The target is a YugN family protein from Cohnella.

Target sequence: MLLENTGLVGVRSDLGHLDDSCDKLGFVRWQWEYRRATYDLKLHDRPSGNDYFLRMATRAIEGKLENPDAVLEIESVYIGRATFPHGMEYESKIPDAVMGIANQRMQELKKLLS

Starting binder sequence: GLRKIEFFPPHGGLTVILPAESEEEIKEMGLLFEEMIEDFKEKLKDLPLGSKERKKVIKEIVKKYEKKFEELMKKLGKNEKPELKVFNKDLRNF

Computed backbone of the complex, before any changes:
């Protein structure tokens, strides 16, 4: 599910600050390459037993990801249901409790990146 | 209904996107994906980062599994081509 009104799309930060800010909030960087990174937050839903990932896709607009001074831009934010093994699908409804935590973490991230 | 499933290794660097209609299909696709990940791990463990041999082996494994995923899609009655993308040409995390 694409999240369009998060206030995070278009936000820019250097890699070092983005890594530190995301790490404080439990995000893990995935799919690292020289110009692209995704930051994933795992969210467990106890009632269903499902895991969900809040994912931020980013791109380097200046420099490369090997350099902490590279400037990254958040291009999209989305949330999906984890499937076994190693899969993610984005069409299932996200539980309200999971969305609540996701929104709280995104608000905290916006403060850290402001 | 038909769902696009995005598969990732634990360390990033590539994805495979496949259409699936059931949890059983997702599991079968995921098992083939795990086979590919183990093939990368086994064949890259002794190849230096940046070497020509490492890049050659990566291309060979990608080609091998693009074909295997395409065959799996045909077996499942799907006409879509698998979307295998390699973001890190050296797969530094393997």
């Amino acid at each position: 599910m694409l999240l369009e009104n998060t206030g995070l799309v278009g936000v820019r930060s250097d890699l070092g600050h983005l890594d530190d800010s995301c790490d404080k909030l439990g995000f893990v960087r995935w799919q690292w390459e020289y110009r692209r990174a995704t930051y994933d937050l795992k969210l467990h839903d106890r009632p269903s037993g499902n895991d969900y990932f809040l994912r931020m896709a980013t791109r380097a607009i200046e420099g490369k990801l090997e350099n902490p001074d590279a400037v990254l831009e958040i291009e999209s934010v989305y949330i999906g249901r984890a499937t076994f093994p190693h899969g993610m699908e984005y069409e299932s409804k996200i539980p309200d409790a999971v969305m609540g935590i996701a929104n709280q973490r995104m608000q905290e991230l916006k403060k850290l990146l402001s | 209904g038909l769902r696009k499933i995005e598969f990732f290794p634990p360390h990033g660097g590539l994805t495979v996107i496949l259409p699936a209609e059931s949890e059983e299909e997702i599991k079968e696709m995921g098992l083939l994906f795990e086979e590919m990940i183990e093939d990368f791990k086994e064949k890259l463990k002794d190849l230096p980062l940046g070497s020509k041999e490492r890049k050659k082996v990566i291309k060979e494994i990608v080609k091998k599994y693009e074909k295997k995923f395409e065959e799996l899609m045909k077996k499942l009655g799907k006409n879509e081509k698998p979307e295998l993308k390699v973001f890190n040409k050296d797969l530094r995390n393997f």

All structures and effects on binding described here are computed predictions, not measurements.

If the swaps F7→Y and H11→M are made in the starting binder, binding is predicted to improve, and this variant becomes the current lead. Position 7, in the binder's first strand, rests against target G87 with either ring. Position 11, in the following loop, only grazes target W30 as histidine or methionine. These unchanged contacts do not explain the gain.

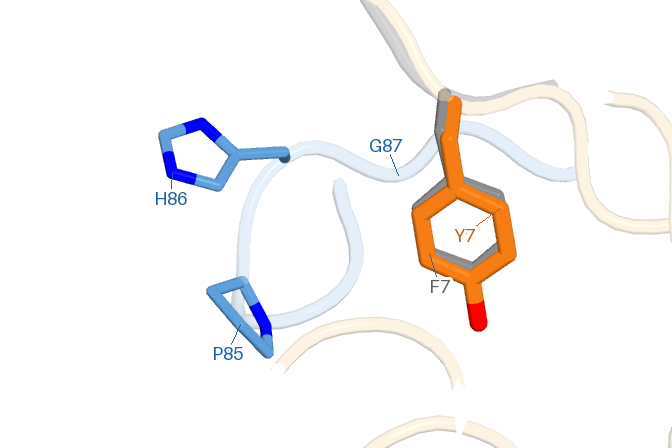
F7→Y near target P85, H86 and G87, with the old side chain in gray, the new one in orange and target residues in blue. Only one of the repeated predictions is pictured each time, with dashes for its possible hydrogen bonds; a bond that most other predictions lack is treated as absent in the text.

The binder bearing I5→T, K27→D, L31→D and E80→R is predicted to fall far short of the current lead, with no reliable placement on the target. Binder I5 lies against target G87 and E89, and threonine offers less nonpolar surface there. Binder K27 and L31, in the first helix, skirt target P85, where aspartates would bring charge near a nonpolar ring. Binder E80 has no steady contact. No individual swap can be blamed.

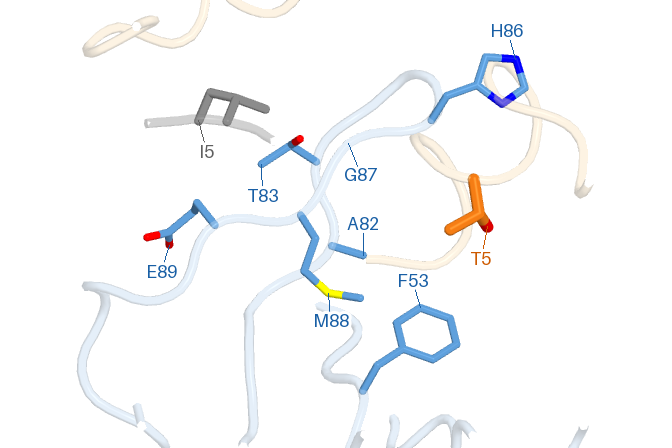
I5→T, with the variant laid onto the earlier pose, among target F53, A82, T83, H86, G87, M88 and E89.

The predicted outcome of E6→I is a large loss of binding, leaving the complex without a dependable pose. In the lead, binder E6 pairs its backbone with target M88 and hydrogen-bonds to target Y90. Isoleucine suits a strand but has no polar side-chain atoms, which suggests that backbone pairing alone is insufficient here.

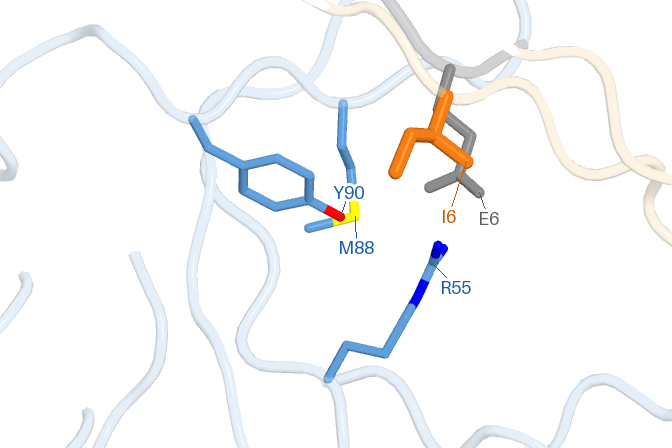
E6→I beside target R55, M88 and Y90.

Consider Y7→F, P10→Y, T15→S and E24→S, which together worsen predicted binding. Binder F7 keeps the contact with target G87 and adds H86. However, the loop proline at binder position 10 rests on target H86, whereas its replacement merely brushes target W30. Binder S15, in the second strand, comes just within reach of target Q31, and position 24 stays clear of the interface. Losing the proline's contact or rigidity may matter, but that swap is not isolated.

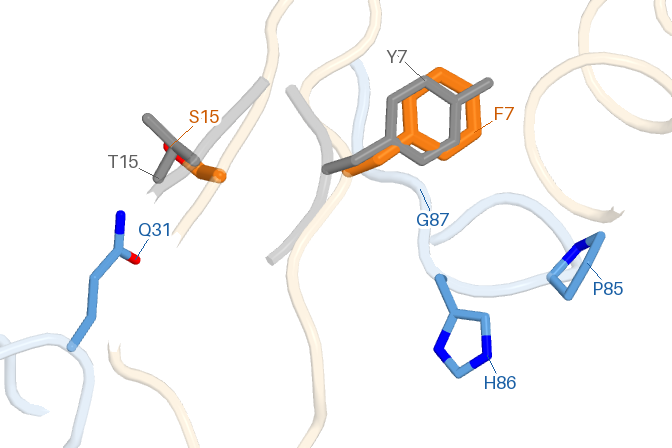
Y7→F and T15→S with target Q31, P85, H86 and G87.

Our calculations indicate that combining L2→Y, E6→I, E34→D and I37→V strongly disfavors complex formation, and no trustworthy pose emerges. Binder E34 and I37, both in the first helix, lie against target H86, and both are shortened. Binder L2 has only a glancing contact with target E91. Since E6→I is so damaging alone, this result says little about the other three swaps.

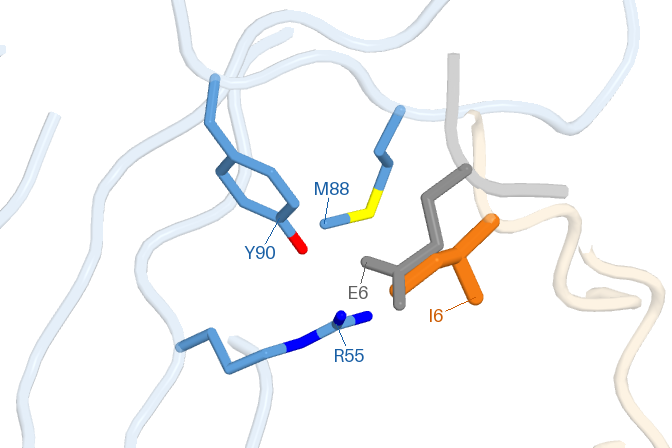
E6→I, shown for this combined variant, with target R55, M88 and Y90.

As I read the prediction, N93→S is a loss for binding. Binder N93, in the terminal loop, has no steady partner, and serine only skims target W32. Elsewhere, binder P9 and L14 gain backbone hydrogen bonds to target W30 and Q31, respectively, and binder N88 meets target E33. Meanwhile, binder I5 leaves target G87, and binder F33 and E34 leave target H86. The interface appears to shift, with the new contacts failing to compensate.

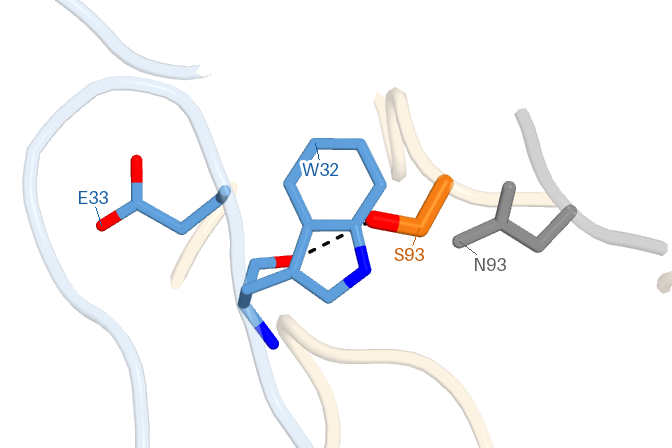
N93→S near target W32 and E33.

If E6→M is made, binding will probably be severely compromised, and the binder's position becomes uncertain in the model. Methionine approaches glutamate in length and flexibility but lacks its carboxylate. With both a branched and an unbranched nonpolar residue faring badly, the likely requirement is a polar group that can reach target Y90, or R55, which forms a salt bridge with binder E6 in the starting design.

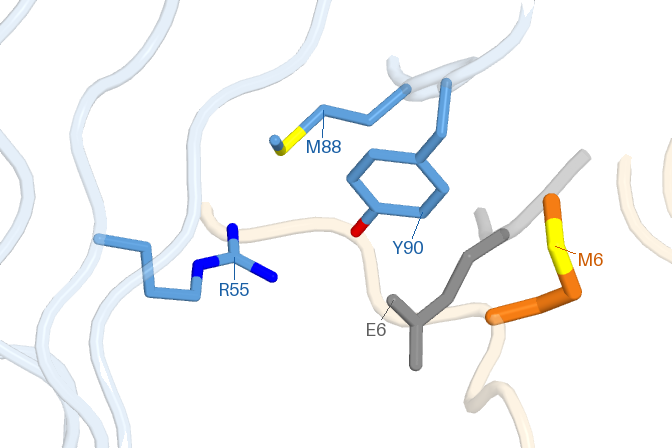
E6→M beside target R55, M88 and Y90.

The binder bearing I5→Y and F8→D performs far below the current lead in the prediction and finds no convincing pose. Both swaps fall in the first strand, where I5 contacts target G87 and E89 and F8 pairs its backbone with target H86. Tyrosine may crowd the first site, while aspartate, a poor strand former, may disturb the pairing at the second. Their effects cannot be separated.

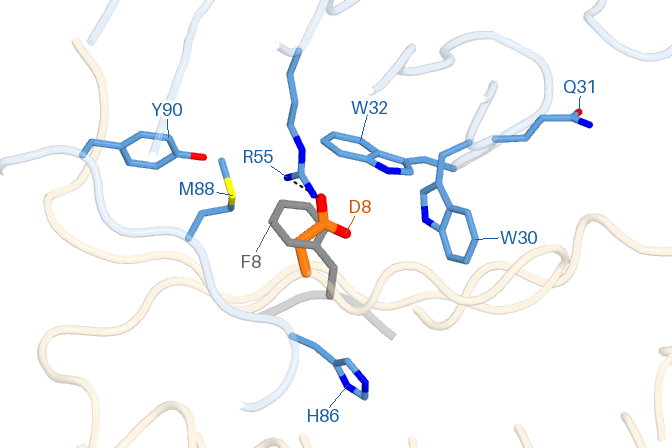
F8→D among target W30, Q31, W32, R55, H86, M88 and Y90.

The computed outcome of E34→M with F87→N is a loss of binding. Binder M34 retains the contact with target H86 and extends it to P85, and binder E6 now packs against target Y90. In the terminal loop, however, binder F87 lies against target E33, while the smaller asparagine only grazes target W32. Removing this aromatic surface plausibly outweighs the added packing, although neither swap is tested alone.

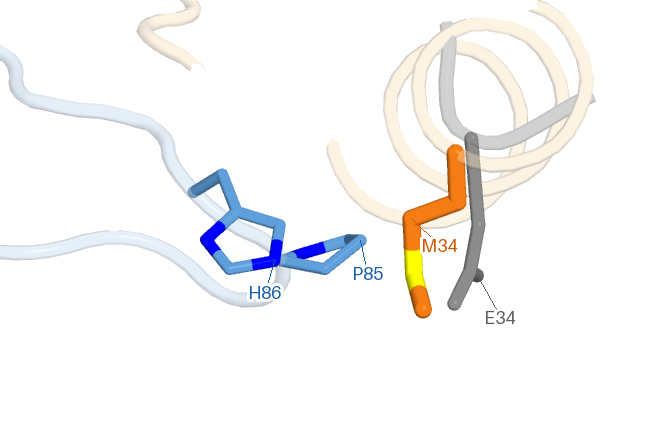
E34→M against target P85 and H86.

Consider G12→I and I26→Q, a pair that sharply worsens predicted binding and leaves no credible arrangement of the complex. Binder G12 sits in a loop at the fringe of target W30, and isoleucine would restrict its backbone. Binder I26, in the first helix, rests on target T83, and glutamine would make that contact more polar. Either change could be responsible.

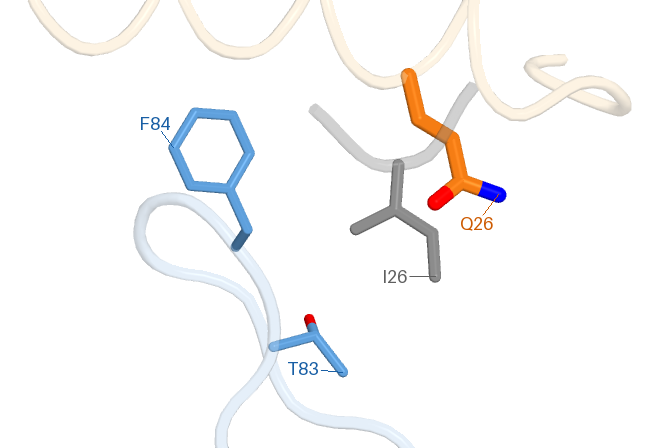
I26→Q near target T83 and F84.

Our calculations indicate that Y7→F with R92→Y disfavors complex formation. Position 7 stays against target G87. In the binder's terminal loop, R92 lightly touches target Y34 and E66, whereas tyrosine settles against target W32. Binder I5 also loses its contact with target G87. The new aromatic contact is thus not enough to make this pair favorable.

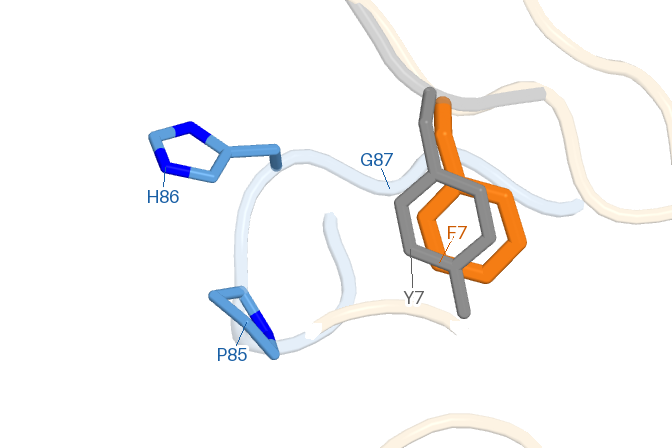
Y7→F with target P85, H86 and G87.

To my reading, R3→E with Y7→L is a major loss for predicted binding, with no well-defined pose. Binder R3 lies close to the like charge of target R81, so reversing its charge might seem helpful. Yet target E89 and E91 are also nearby and could repel a glutamate. Leucine, meanwhile, removes the flat ring lying over target G87. Both explanations remain possible.

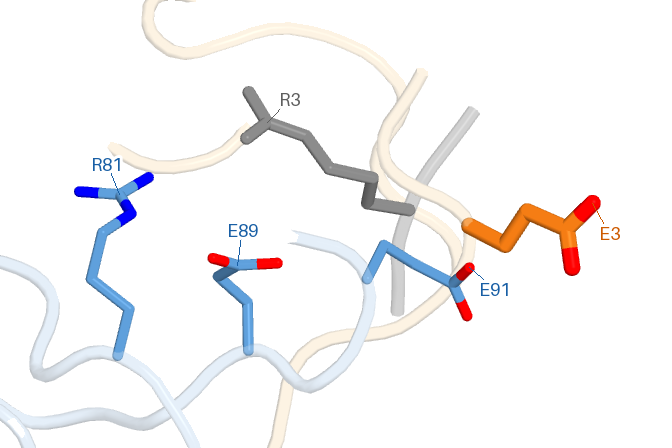
R3→E among target R81, E89 and E91.

If R92→V is made, binding is expected to improve, and this variant becomes the current lead. Valine exchanges the arginine's marginal contacts with target Y34 and E66 for packing against target E33. Along the first strand, binder R3, I5 and Y7 gain contacts with target E89, T83 and P85, respectively, although binder P10 and E34 leave target H86. This single swap earns the credit, perhaps because a compact side chain lets the binder seat more closely.

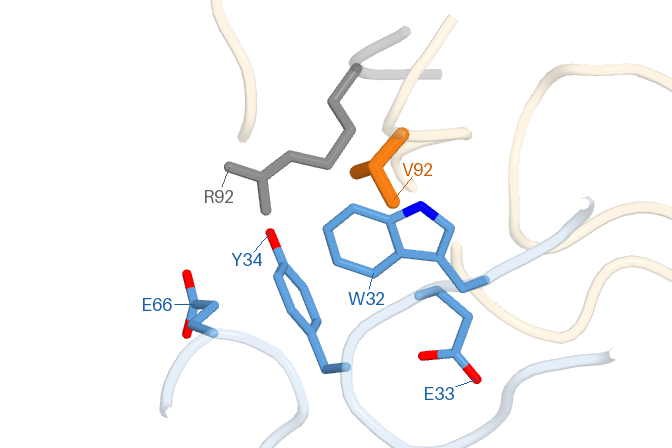
R92→V near target W32, E33, Y34 and E66.

The binder bearing F8→V and E34→L is predicted to outperform the current lead and takes its place. Binder V8 gives up contact with target T38 but keeps the packing on Q31 and R55 and the backbone hydrogen bonds to W30 and H86. A ring is therefore dispensable here, and valine favors strand geometry. Binder L34 adds target P85 to the existing F84 contact, a good nonpolar match. Binder E6 regains its salt bridge with target R55, while binder R3 loses its packing on target E89. The gain belongs to the pair.

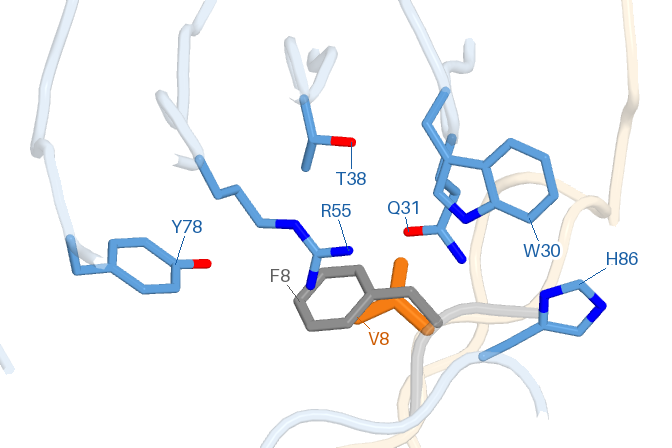
F8→V among target W30, Q31, T38, R55, Y78 and H86.

The predicted outcome of G12→S with V92→Y is a large loss of binding. Binder S12 remains peripheral to target Q31 and W32, and binder Y92 reaches target Y34 as well as E33. Binder P10 returns to target H86, but binder I5 loses target T83 and G87, and binder P9 loses its backbone hydrogen bond to target Q31. A bulkier residue at 92 or a less flexible one at 12 may displace the strand.

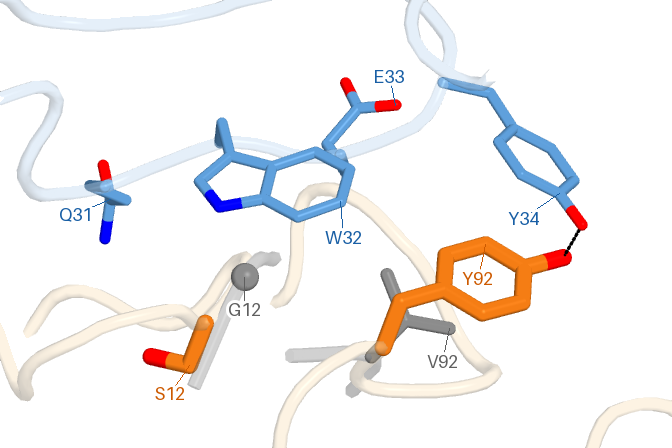
V92→Y and G12→S with target Q31, W32, E33 and Y34.

Consider Y7→F, F33→M, V62→I and K89→E, which together improve predicted binding and are carried forward. Binder F7 covers target P85 and G87 just as tyrosine does. Binder M33, in the first helix, keeps target P85 but releases H86. Binder positions 62, in the second helix, and 89, in a loop, have no steady target contact. Binder I5 again loses target T83 and G87, so that loss need not be harmful. The contacts do not account for the improvement.

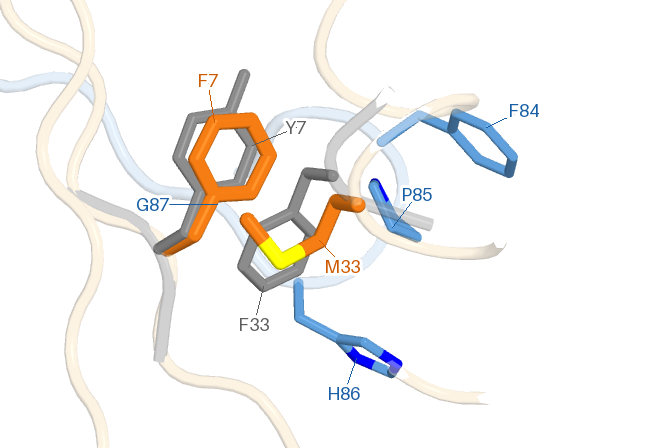
Y7→F and F33→M beside target F84, P85, H86 and G87.

This variant is the best overall, with a confidently modelled interface and predicted binding far better than at the start. It retains F8→V, H11→M, F33→M, E34→L, V62→I, K89→E and R92→V, with position 7 back to phenylalanine.

Final binder sequence: GLRKIEFVPPMGGLTVILPAESEEEIKEMGLLMLEMIEDFKEKLKDLPLGSKERKKVIKEIIKKYEKKFEELMKKLGKNEKPELKVFNEDLVNF

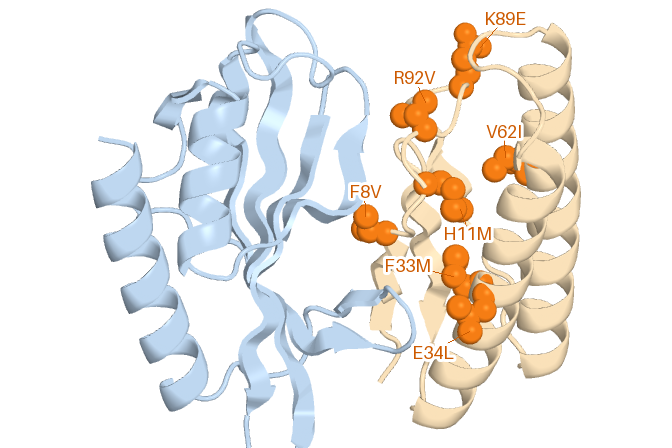
The final complex, with the target in pale blue, the binder in pale orange and side chains that differ from the start as orange spheres.

For this target, the predictions favor a binder strand whose positions 6 and 8 pair with the backbone of target M88 and H86. They prefer glutamate at 6, reaching target R55 and Y90, and accommodate an aromatic ring at 7, over target P85 and G87, and valine at 8. Binder P9, M11 and L14 add backbone hydrogen bonds to target Q31. On the helix, the favored design sets nonpolar residues at 26, 31, 33 and 34 against target T83 to P85, with binder E23 forming a salt bridge to target R81. In the terminal loop, compact V92 and polar N88 and N93 engage target W32 to Y34.

The clearest changes to avoid are nonpolar residues at binder position 6 and serine at 93. Evidence from combined swaps also cautions, less firmly, against acidic residues at 3 or 8, polar ones at 5, 26 or 31, tyrosine at 92, and replacing P10, G12 or F87.